The target was competence protein ComFB: MLNISNYYERLVIDQLWRLAEQADEPFSQAFQEDVACLALNKLPPCYVRNTIDKGINVNEQQYQEMAGAVDIAVEQAIQQVLRRPREHRND

The starting nanobody, numbered sequentially like the target, was: QLQLVESGGGLVQAGGSMRLSCAASGSIGNSAMGWHRQAPGKQRELVAAIFRRSTDYDDSVKGRFTISRDNTKNTVYLQMNSLKVEDTAVYYCARFSLSGDPPSPYWGQGTQVTVSS

Structure prediction before any mutation:
Amino acid sequence: MLNISNYYERLVIDQLWRLAEQADEPFSQAFQEDVACLALNKLPPCYVRNTIDKGINVNEQQYQEMAGAVDIAVEQAIQQVLRRPREHRND
Amino acid sequence: QLQLVESGGGLVQAGGSMRLSCAASGSIGNSAMGWHRQAPGKQRELVAAIFRRSTDYDDSVKGRFTISRDNTKNTVYLQMNSLKVEDTAVYYCARFSLSGDPPSPYWGQGTQVTVSS
Repeated sequence: MLNISNYYERLVIDQLWRLAEQADEPFSQAFQEDVACLALNKLPPCYVRNTIDKGINVNEQQYQEMAGAVDIAVEQAIQQVLRRPREHRND
Repeated sequence: QLQLVESGGGLVQAGGSMRLSCAASGSIGNSAMGWHRQAPGKQRELVAAIFRRSTDYDDSVKGRFTISRDNTKNTVYLQMNSLKVEDTAVYYCARFSLSGDPPSPYWGQGTQVTVSS
């Protein structure tokens, strides 16, 4: 088993948590998975061996750029889920 | 229990403008909100959606309709310009429940919009 992950996966999951908290509403697992897949497919690959080391080595400007890209990708993904029922999507 | 009450509908001539309002009985916060419409004999269809700062529209209304929200008044608006006869429908305000699969809207009672030629 390779010990690698896409750093954006953590950022997307964290963003979904914040949005659910702000809406004071749980998001279903299916909704979160649909949104995460759509959002990750809009983001550039960022595979690392250690997500903690990646987080430490990212400067503030890089982090803000990554967080902004995640915010946009997740919001676009949510709009796609709301417009297109799952049975009409290929993800 | 959150309630949604639509207003602002009525009769308007083609090419005209109309603004619909959707007053919520409580905080709408950062909830996903939208407008749907249903013409006689047709299925209810999404017209516009708003989530936080992002908006999306059905292709048939892009450039003519604008969704917006005022969280201090717990109100969502639909500005409709360049109205066409095919825009005639009952317009429903909705809040999307994101806890379901698929996400499902919770509806208001609707307001009739009639566009005359």

All structures and binding effects here were computed, and none was tested by experiment.

## Position 103

Variant p.Pro103Thr, assessed against the target, gave a large predicted gain in affinity. In the binder's CDR3 loop, proline had rested on target Phe31 and Val81. Threonine lay along target Arg84, Pro85 and Arg86 instead, hydrogen bonding to Arg86 through both backbone and side chain. Proline has neither an amide hydrogen nor a hydroxyl, which may explain the difference. This variant became the baseline.

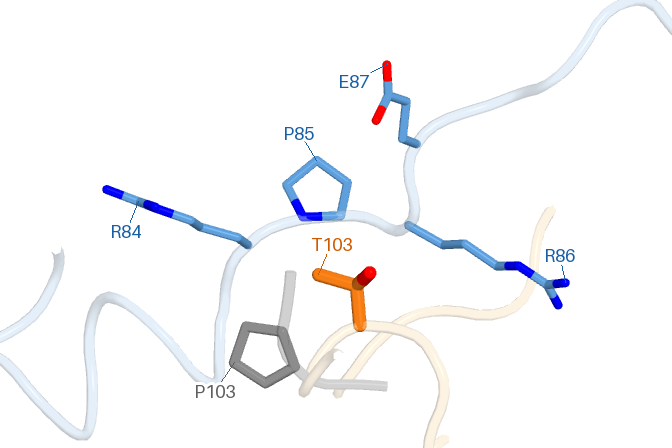
The p.Pro103Thr swap, with the old side chain (gray) overlaid on the new pose, the new one in orange, and target Arg84 to Glu87 in blue. Throughout, dashed lines are the polar contacts of just the one model drawn; the text follows the consensus of the predictions, so the two can differ.

## Position 96

Consider p.Phe96Tyr. Relative to the baseline, predicted affinity fell sharply. The CDR3 phenylalanine had leaned on target Leu82. With a hydroxyl added, the binder could not be placed reliably, leaving the cause unclear.

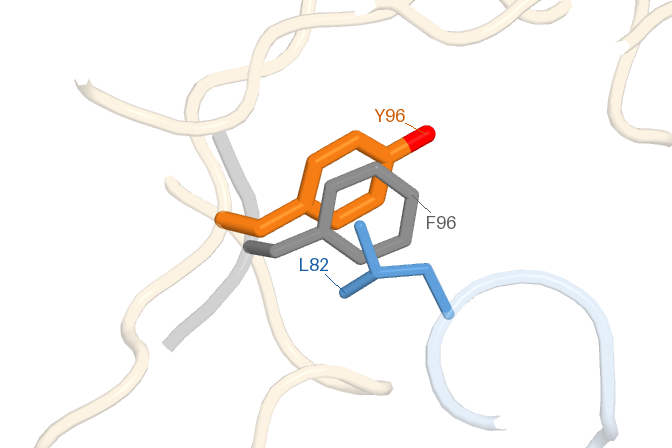
The p.Phe96Tyr swap beside target Leu82.

## Position 104

With p.Ser104Leu, the binder was predicted to underperform the baseline by far. The CDR3 serine had only grazed target Arg86, and the larger leucine yielded no dependable complex to explain the loss.

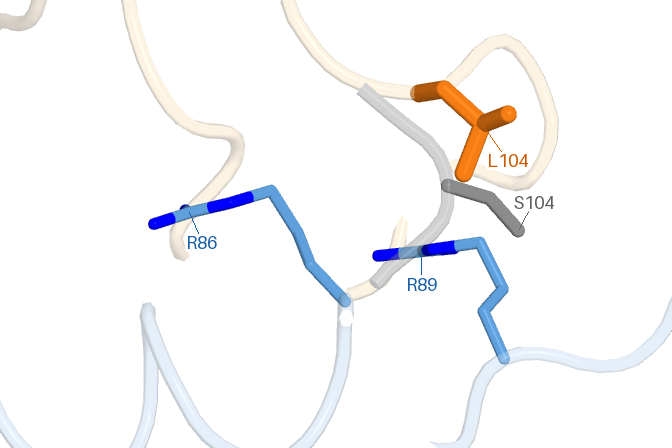
The p.Ser104Leu swap with target Arg86 and Arg89.

## Positions 28, 96 and 102

The variant combining p.Ile28Phe, p.Phe96Tyr and p.Pro102Tyr showed a large loss in computed affinity. Binder Ile28, in CDR1, had brushed target Asp24, while binder Phe96 had met target Leu82 and binder Pro102 had covered target Phe31 and Val81. The new binding geometry was uncertain, although p.Phe96Tyr had already been costly alone.

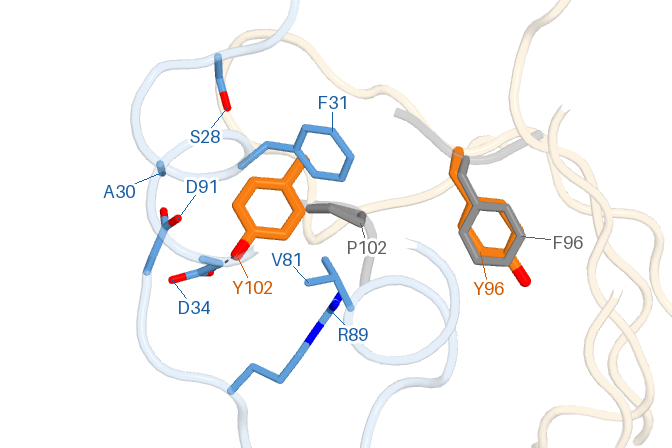
The p.Pro102Tyr and p.Phe96Tyr swaps with target Phe31, Asp34 and Val81.

## Position 104 again

Consider p.Ser104Thr. Predicted affinity was neither clearly raised nor lowered. Threonine sat more fully against target Arg86 than serine had, and binder Arg52 gained a salt bridge to target Asp71, but binder Ser31 lost its hydrogen bond to target Asp24. These changes may have cancelled out, and the baseline stayed.

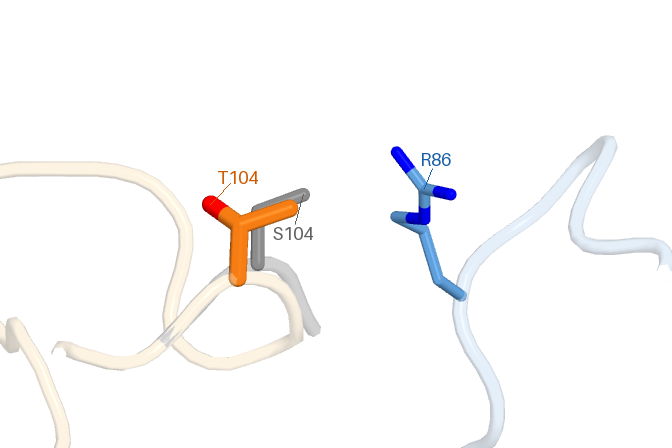
The p.Ser104Thr swap beside target Arg86.

## Position 54

The swap p.Ser54Leu stood far below the baseline in the predictions. This CDR2 serine had nestled against target Glu75 and made two hydrogen bonds to target Gln79. No trustworthy placement emerged for the variant, but leucine's bulk and lack of a hydroxyl plausibly suited this polar helix surface poorly.

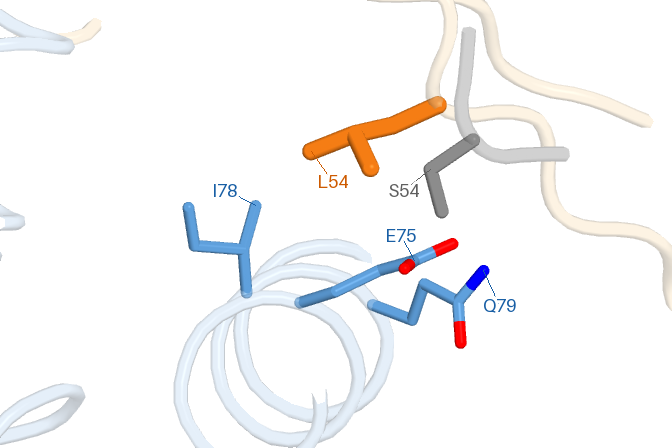
The p.Ser54Leu swap with target Glu75, Ile78 and Gln79.

## Positions 30, 96 and 98

The variant carrying p.Asn30Phe, p.Phe96Tyr and p.Leu98Thr gave a large predicted loss in affinity. In CDR1, Phe30 still touched target Gln22 but lacked asparagine's hydrogen bond to its backbone. Binder Tyr96 stayed on target Leu82. In CDR3, Thr98 kept leucine's contacts with target Phe27 and Phe31 and added hydrogen bonds to target Glu25 and Pro26. A smaller, polar side chain may have covered those rings less well, but no single swap could be blamed.

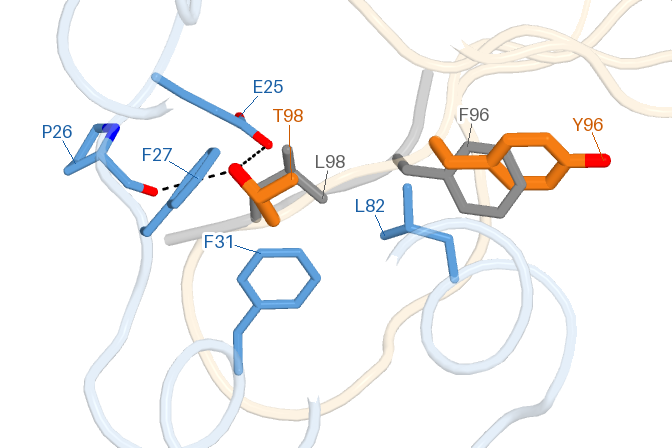
The p.Leu98Thr and p.Phe96Tyr swaps with target Glu25, Phe27, Phe31 and Leu82.

## Position 99

Consider p.Ser99Thr. Modelled affinity dropped far below the baseline. The CDR3 serine had been held against target Glu25 and Pro26 by backbone and side-chain hydrogen bonds. Threonine kept the hydroxyl, so its extra methyl perhaps crowded the site, though the model was too uncertain to show this.

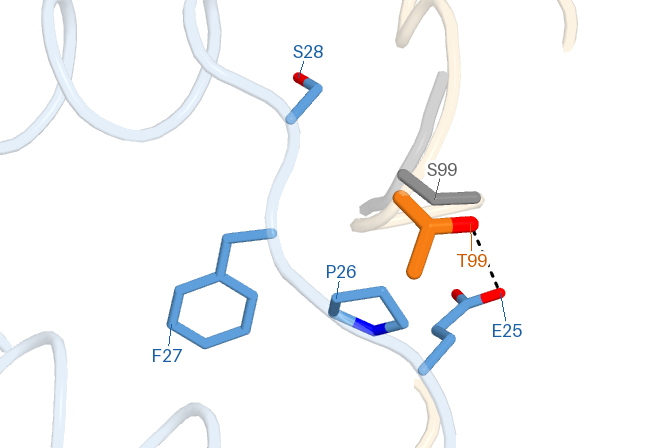
The p.Ser99Thr swap with target Glu25 to Ser28.

## Positions 52, 58 and 96

The set p.Arg52Leu, p.Asp58Pro and p.Phe96Tyr was predicted to outperform the baseline. In CDR2, Arg52 had touched target Leu19, hydrogen bonded to target Gln22 and paired with target Glu75. Leucine instead settled on target Gln22 and Ala23. Binder Pro58, also in CDR2, gave up aspartate's salt bridge to target Arg83, while binder Tyr96 added a hydrogen bond to the backbone of target Leu82.

Closer nonpolar packing may have outweighed the lost salt bridges, since binder Asn30 and Phe51 also reached target Ala23. Credit could not be divided, but tyrosine's effect apparently depended on its companions. All three swaps were carried forward.

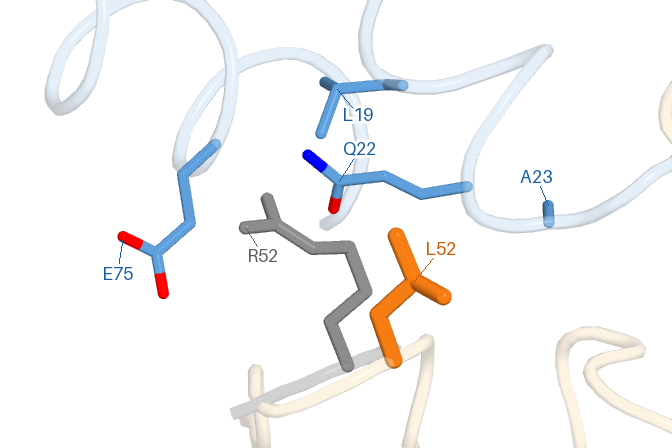
The p.Arg52Leu swap with target Leu19, Gln22, Ala23 and Glu75.

## Position 102

Variant p.Pro102Tyr brought a gain in predicted affinity. The CDR3 tyrosine preserved proline's contacts with target Phe31 and Val81 and also hydrogen bonded to target Asp34. A ring tipped with a hydroxyl seemed well matched to a hydrophobic patch with an acidic edge. The swap joined the baseline.

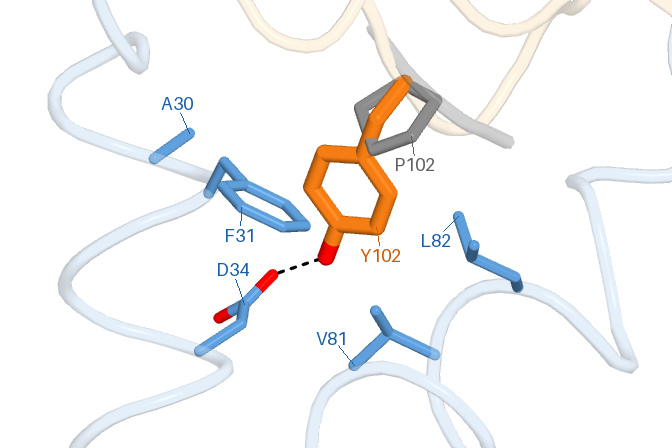
The p.Pro102Tyr swap with target Phe31, Asp34 and Val81.

## Position 105

Consider p.Pro105Asp. Relative to the baseline, expected affinity was lowered. This CDR3 position traded packing against target Pro85 for a salt bridge to target Arg86. Binder His36 also left target Pro85, and binder Tyr96 lost its hydrogen bond. The new charge pair probably did not repay those losses.

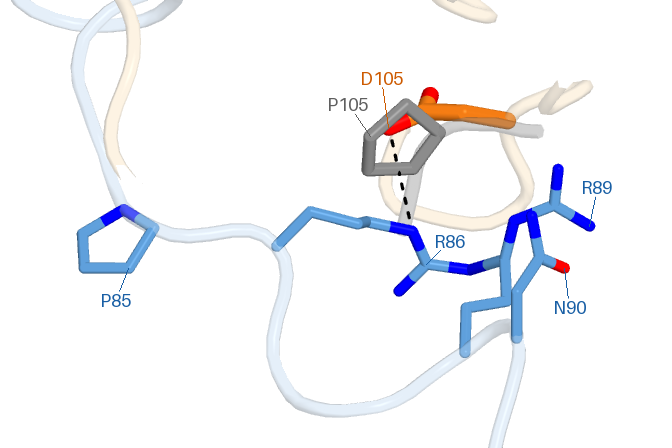
The p.Pro105Asp swap with target Pro85 and Arg86.

## Position 103 again

With p.Thr103Val, the binder underperformed the baseline in the predictions. Valine, similar in shape but without a hydroxyl, kept only the backbone hydrogen bond to target Arg86 and turned to target Phe31 and Val81, as proline once had. Binder Tyr102 lost its contact with target Phe31 and its hydrogen bond to target Asp34. Threonine's polarity thus seemed to help keep both binder residues in place.

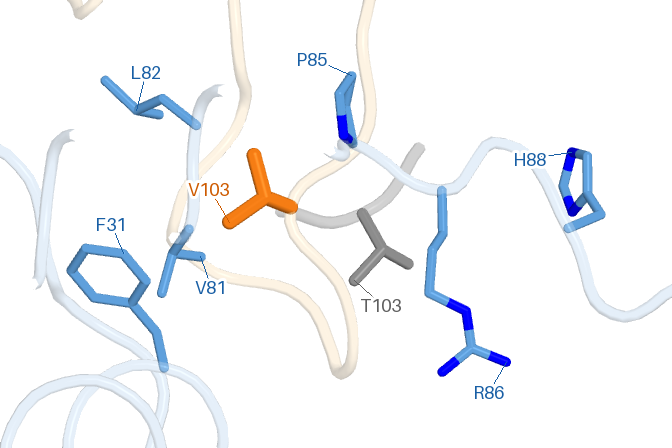
The p.Thr103Val swap with target Phe31, Val81 and Arg86.

## Positions 56, 97 and 101

The variant with p.Asp56Gly, p.Ser97Gly and p.Asp101Gly showed a large predicted loss in affinity. In CDR2, Asp56 had lain against target Gln79 and formed a salt bridge with target Arg83, whereas glycine offered only a backbone hydrogen bond to the former. In CDR3, both before and after, position 97 skimmed target Glu25 and position 101 made no lasting contact. The missing salt bridge and glycine's flexibility could both have contributed.

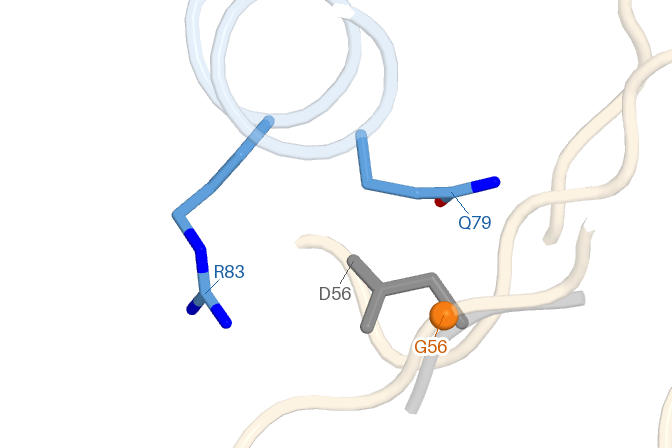
The p.Asp56Gly swap with target Gln79 and Arg83.

## Position 104 revisited

Consider p.Ser104Leu on the current baseline. Predicted affinity was raised. Serine had made no persistent contact, whereas leucine reached target Arg86, His88 and Arg89, whose side chains offer carbon surface despite their polarity. Binder framework Arg44 also engaged target Glu87. The same swap had fared badly earlier, so the intervening changes had presumably repositioned the loop to accommodate it. It was kept.

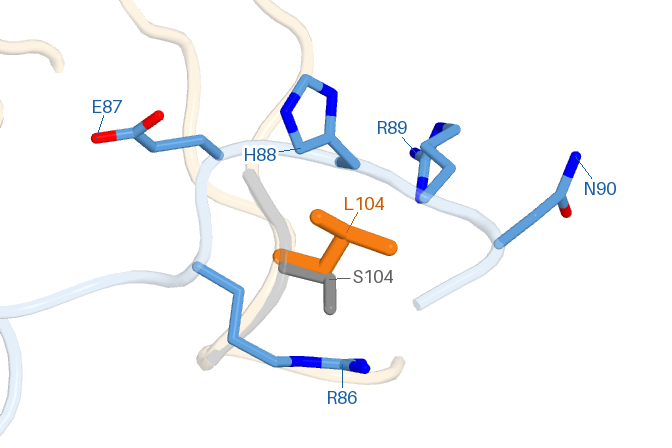
The p.Ser104Leu swap with target Arg86 to Asn90.

## Positions 96, 98 and 106

The set p.Tyr96Phe, p.Leu98Tyr and p.Tyr106Trp was predicted to trail the baseline by a wide margin. Binder Phe96 lost the hydrogen bond to target Leu82, binder Tyr98 still met target Phe27 and Phe31, and neither residue at CDR3 position 106 held any steady contact. The binder shifted on the target, possibly to fit the larger Tyr98, but the individual effects were not separable.

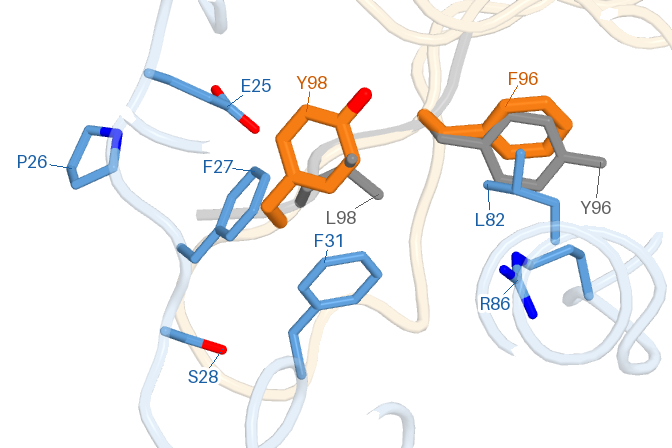
The p.Leu98Tyr and p.Tyr96Phe swaps with target Phe27, Phe31 and Leu82.

## Position 52

Variant p.Leu52Arg produced a large loss in computed affinity. The restored arginine touched target Leu19 and hydrogen bonded to target Gln22, but lost leucine's packing on target Gln22 and Ala23 without recovering its old salt bridge. This reversal isolated position 52 and suggested that a compact hydrophobic residue fitted this helix face better.

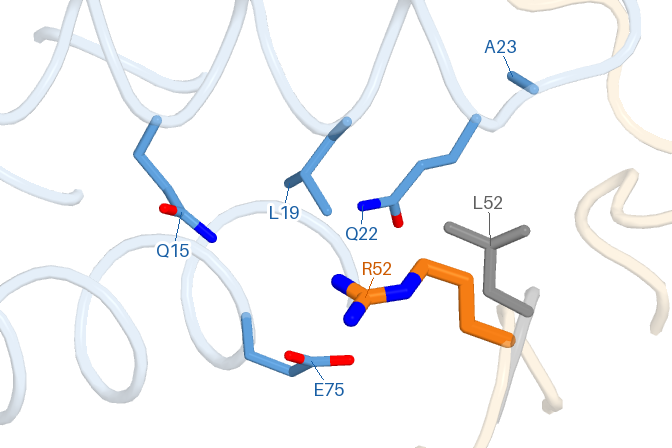
The p.Leu52Arg swap with target Leu19, Gln22 and Ala23.

## Position 98

Consider p.Leu98Pro. Relative to the baseline, predicted affinity was greatly lowered. Proline still contacted target Glu25, Phe27 and Phe31, but the backbone hydrogen bond to Glu25 vanished, as expected without an amide hydrogen. That lost anchor may explain why the binder moved, its Asn30 losing contacts with target Gln22 and Ala23.

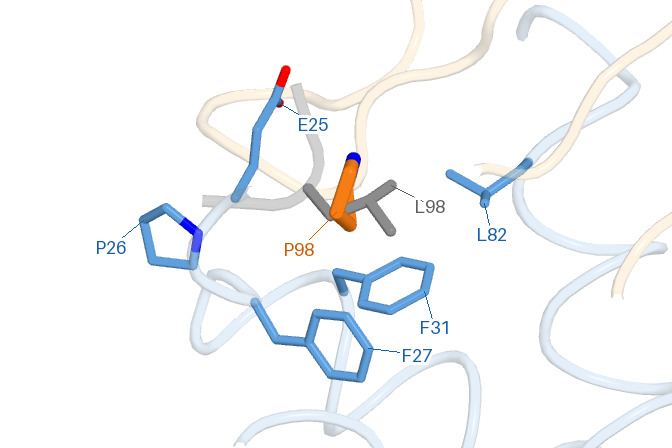
The p.Leu98Pro swap with target Glu25, Phe27 and Phe31.

## Position 96 again

The swap p.Tyr96Val stood below the baseline in predicted affinity. Valine still touched target Leu82, but lacked tyrosine's hydrogen bond to that backbone and its contact with target Pro85. In this setting, both reach and hydroxyl appeared useful.

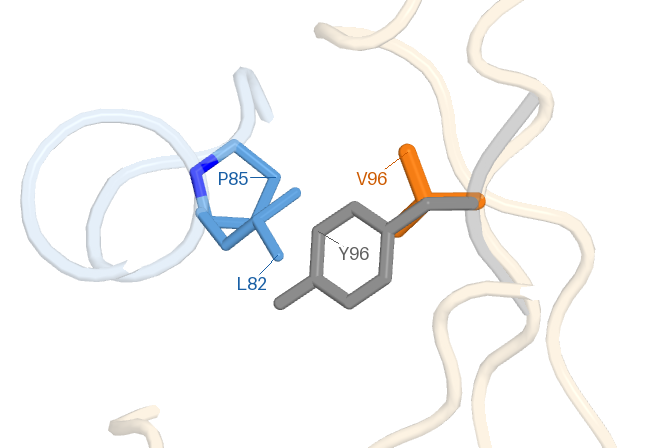
The p.Tyr96Val swap with target Leu82 and Pro85.

## What the predictions favored

The best design carried p.Arg52Leu, p.Asp58Pro, p.Phe96Tyr, p.Pro102Tyr, p.Pro103Thr and p.Ser104Leu. Its interface was modelled with confidence, and its predicted binding far exceeded that of the starting nanobody.

Its sequence was: QLQLVESGGGLVQAGGSMRLSCAASGSIGNSAMGWHRQAPGKQRELVAAIFLRSTDYPDSVKGRFTISRDNTKNTVYLQMNSLKVEDTAVYYCARYSLSGDYTLPYWGQGTQVTVSS

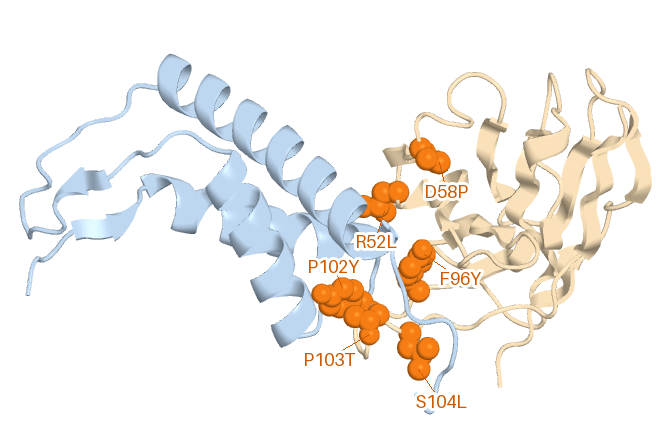
The final complex, with the target pale blue, the binder pale orange and the changed side chains as orange spheres.

In CDR3, the predictions favored packing combined with well-placed hydrogen bonds. Binder Leu98 covered target Phe27 and Phe31 while bonding through its backbone, beside a small Ser99. Binder Tyr102 spanned target Phe31, Val81 and Asp34, and polar Thr103 held target Arg86. Binder Tyr96, on target Leu82 and Pro85, and Leu104, on the target's C-terminal loop, were favored only alongside other swaps.

In CDR2, they favored hydrophobic Leu52 against target Leu19, Gln22 and Ala23, small polar Ser54 at target Glu75 and Gln79, and, less certainly, acidic Asp56 opposite target Arg83.

They disfavored extra bulk at binder positions 54 and 99, arginine at 52, proline at 98, proline or valine at 103, aspartate in place of Pro105, and several glycines at once. A new salt bridge did not guarantee a predicted gain, and a swap rejected on one baseline could succeed on another.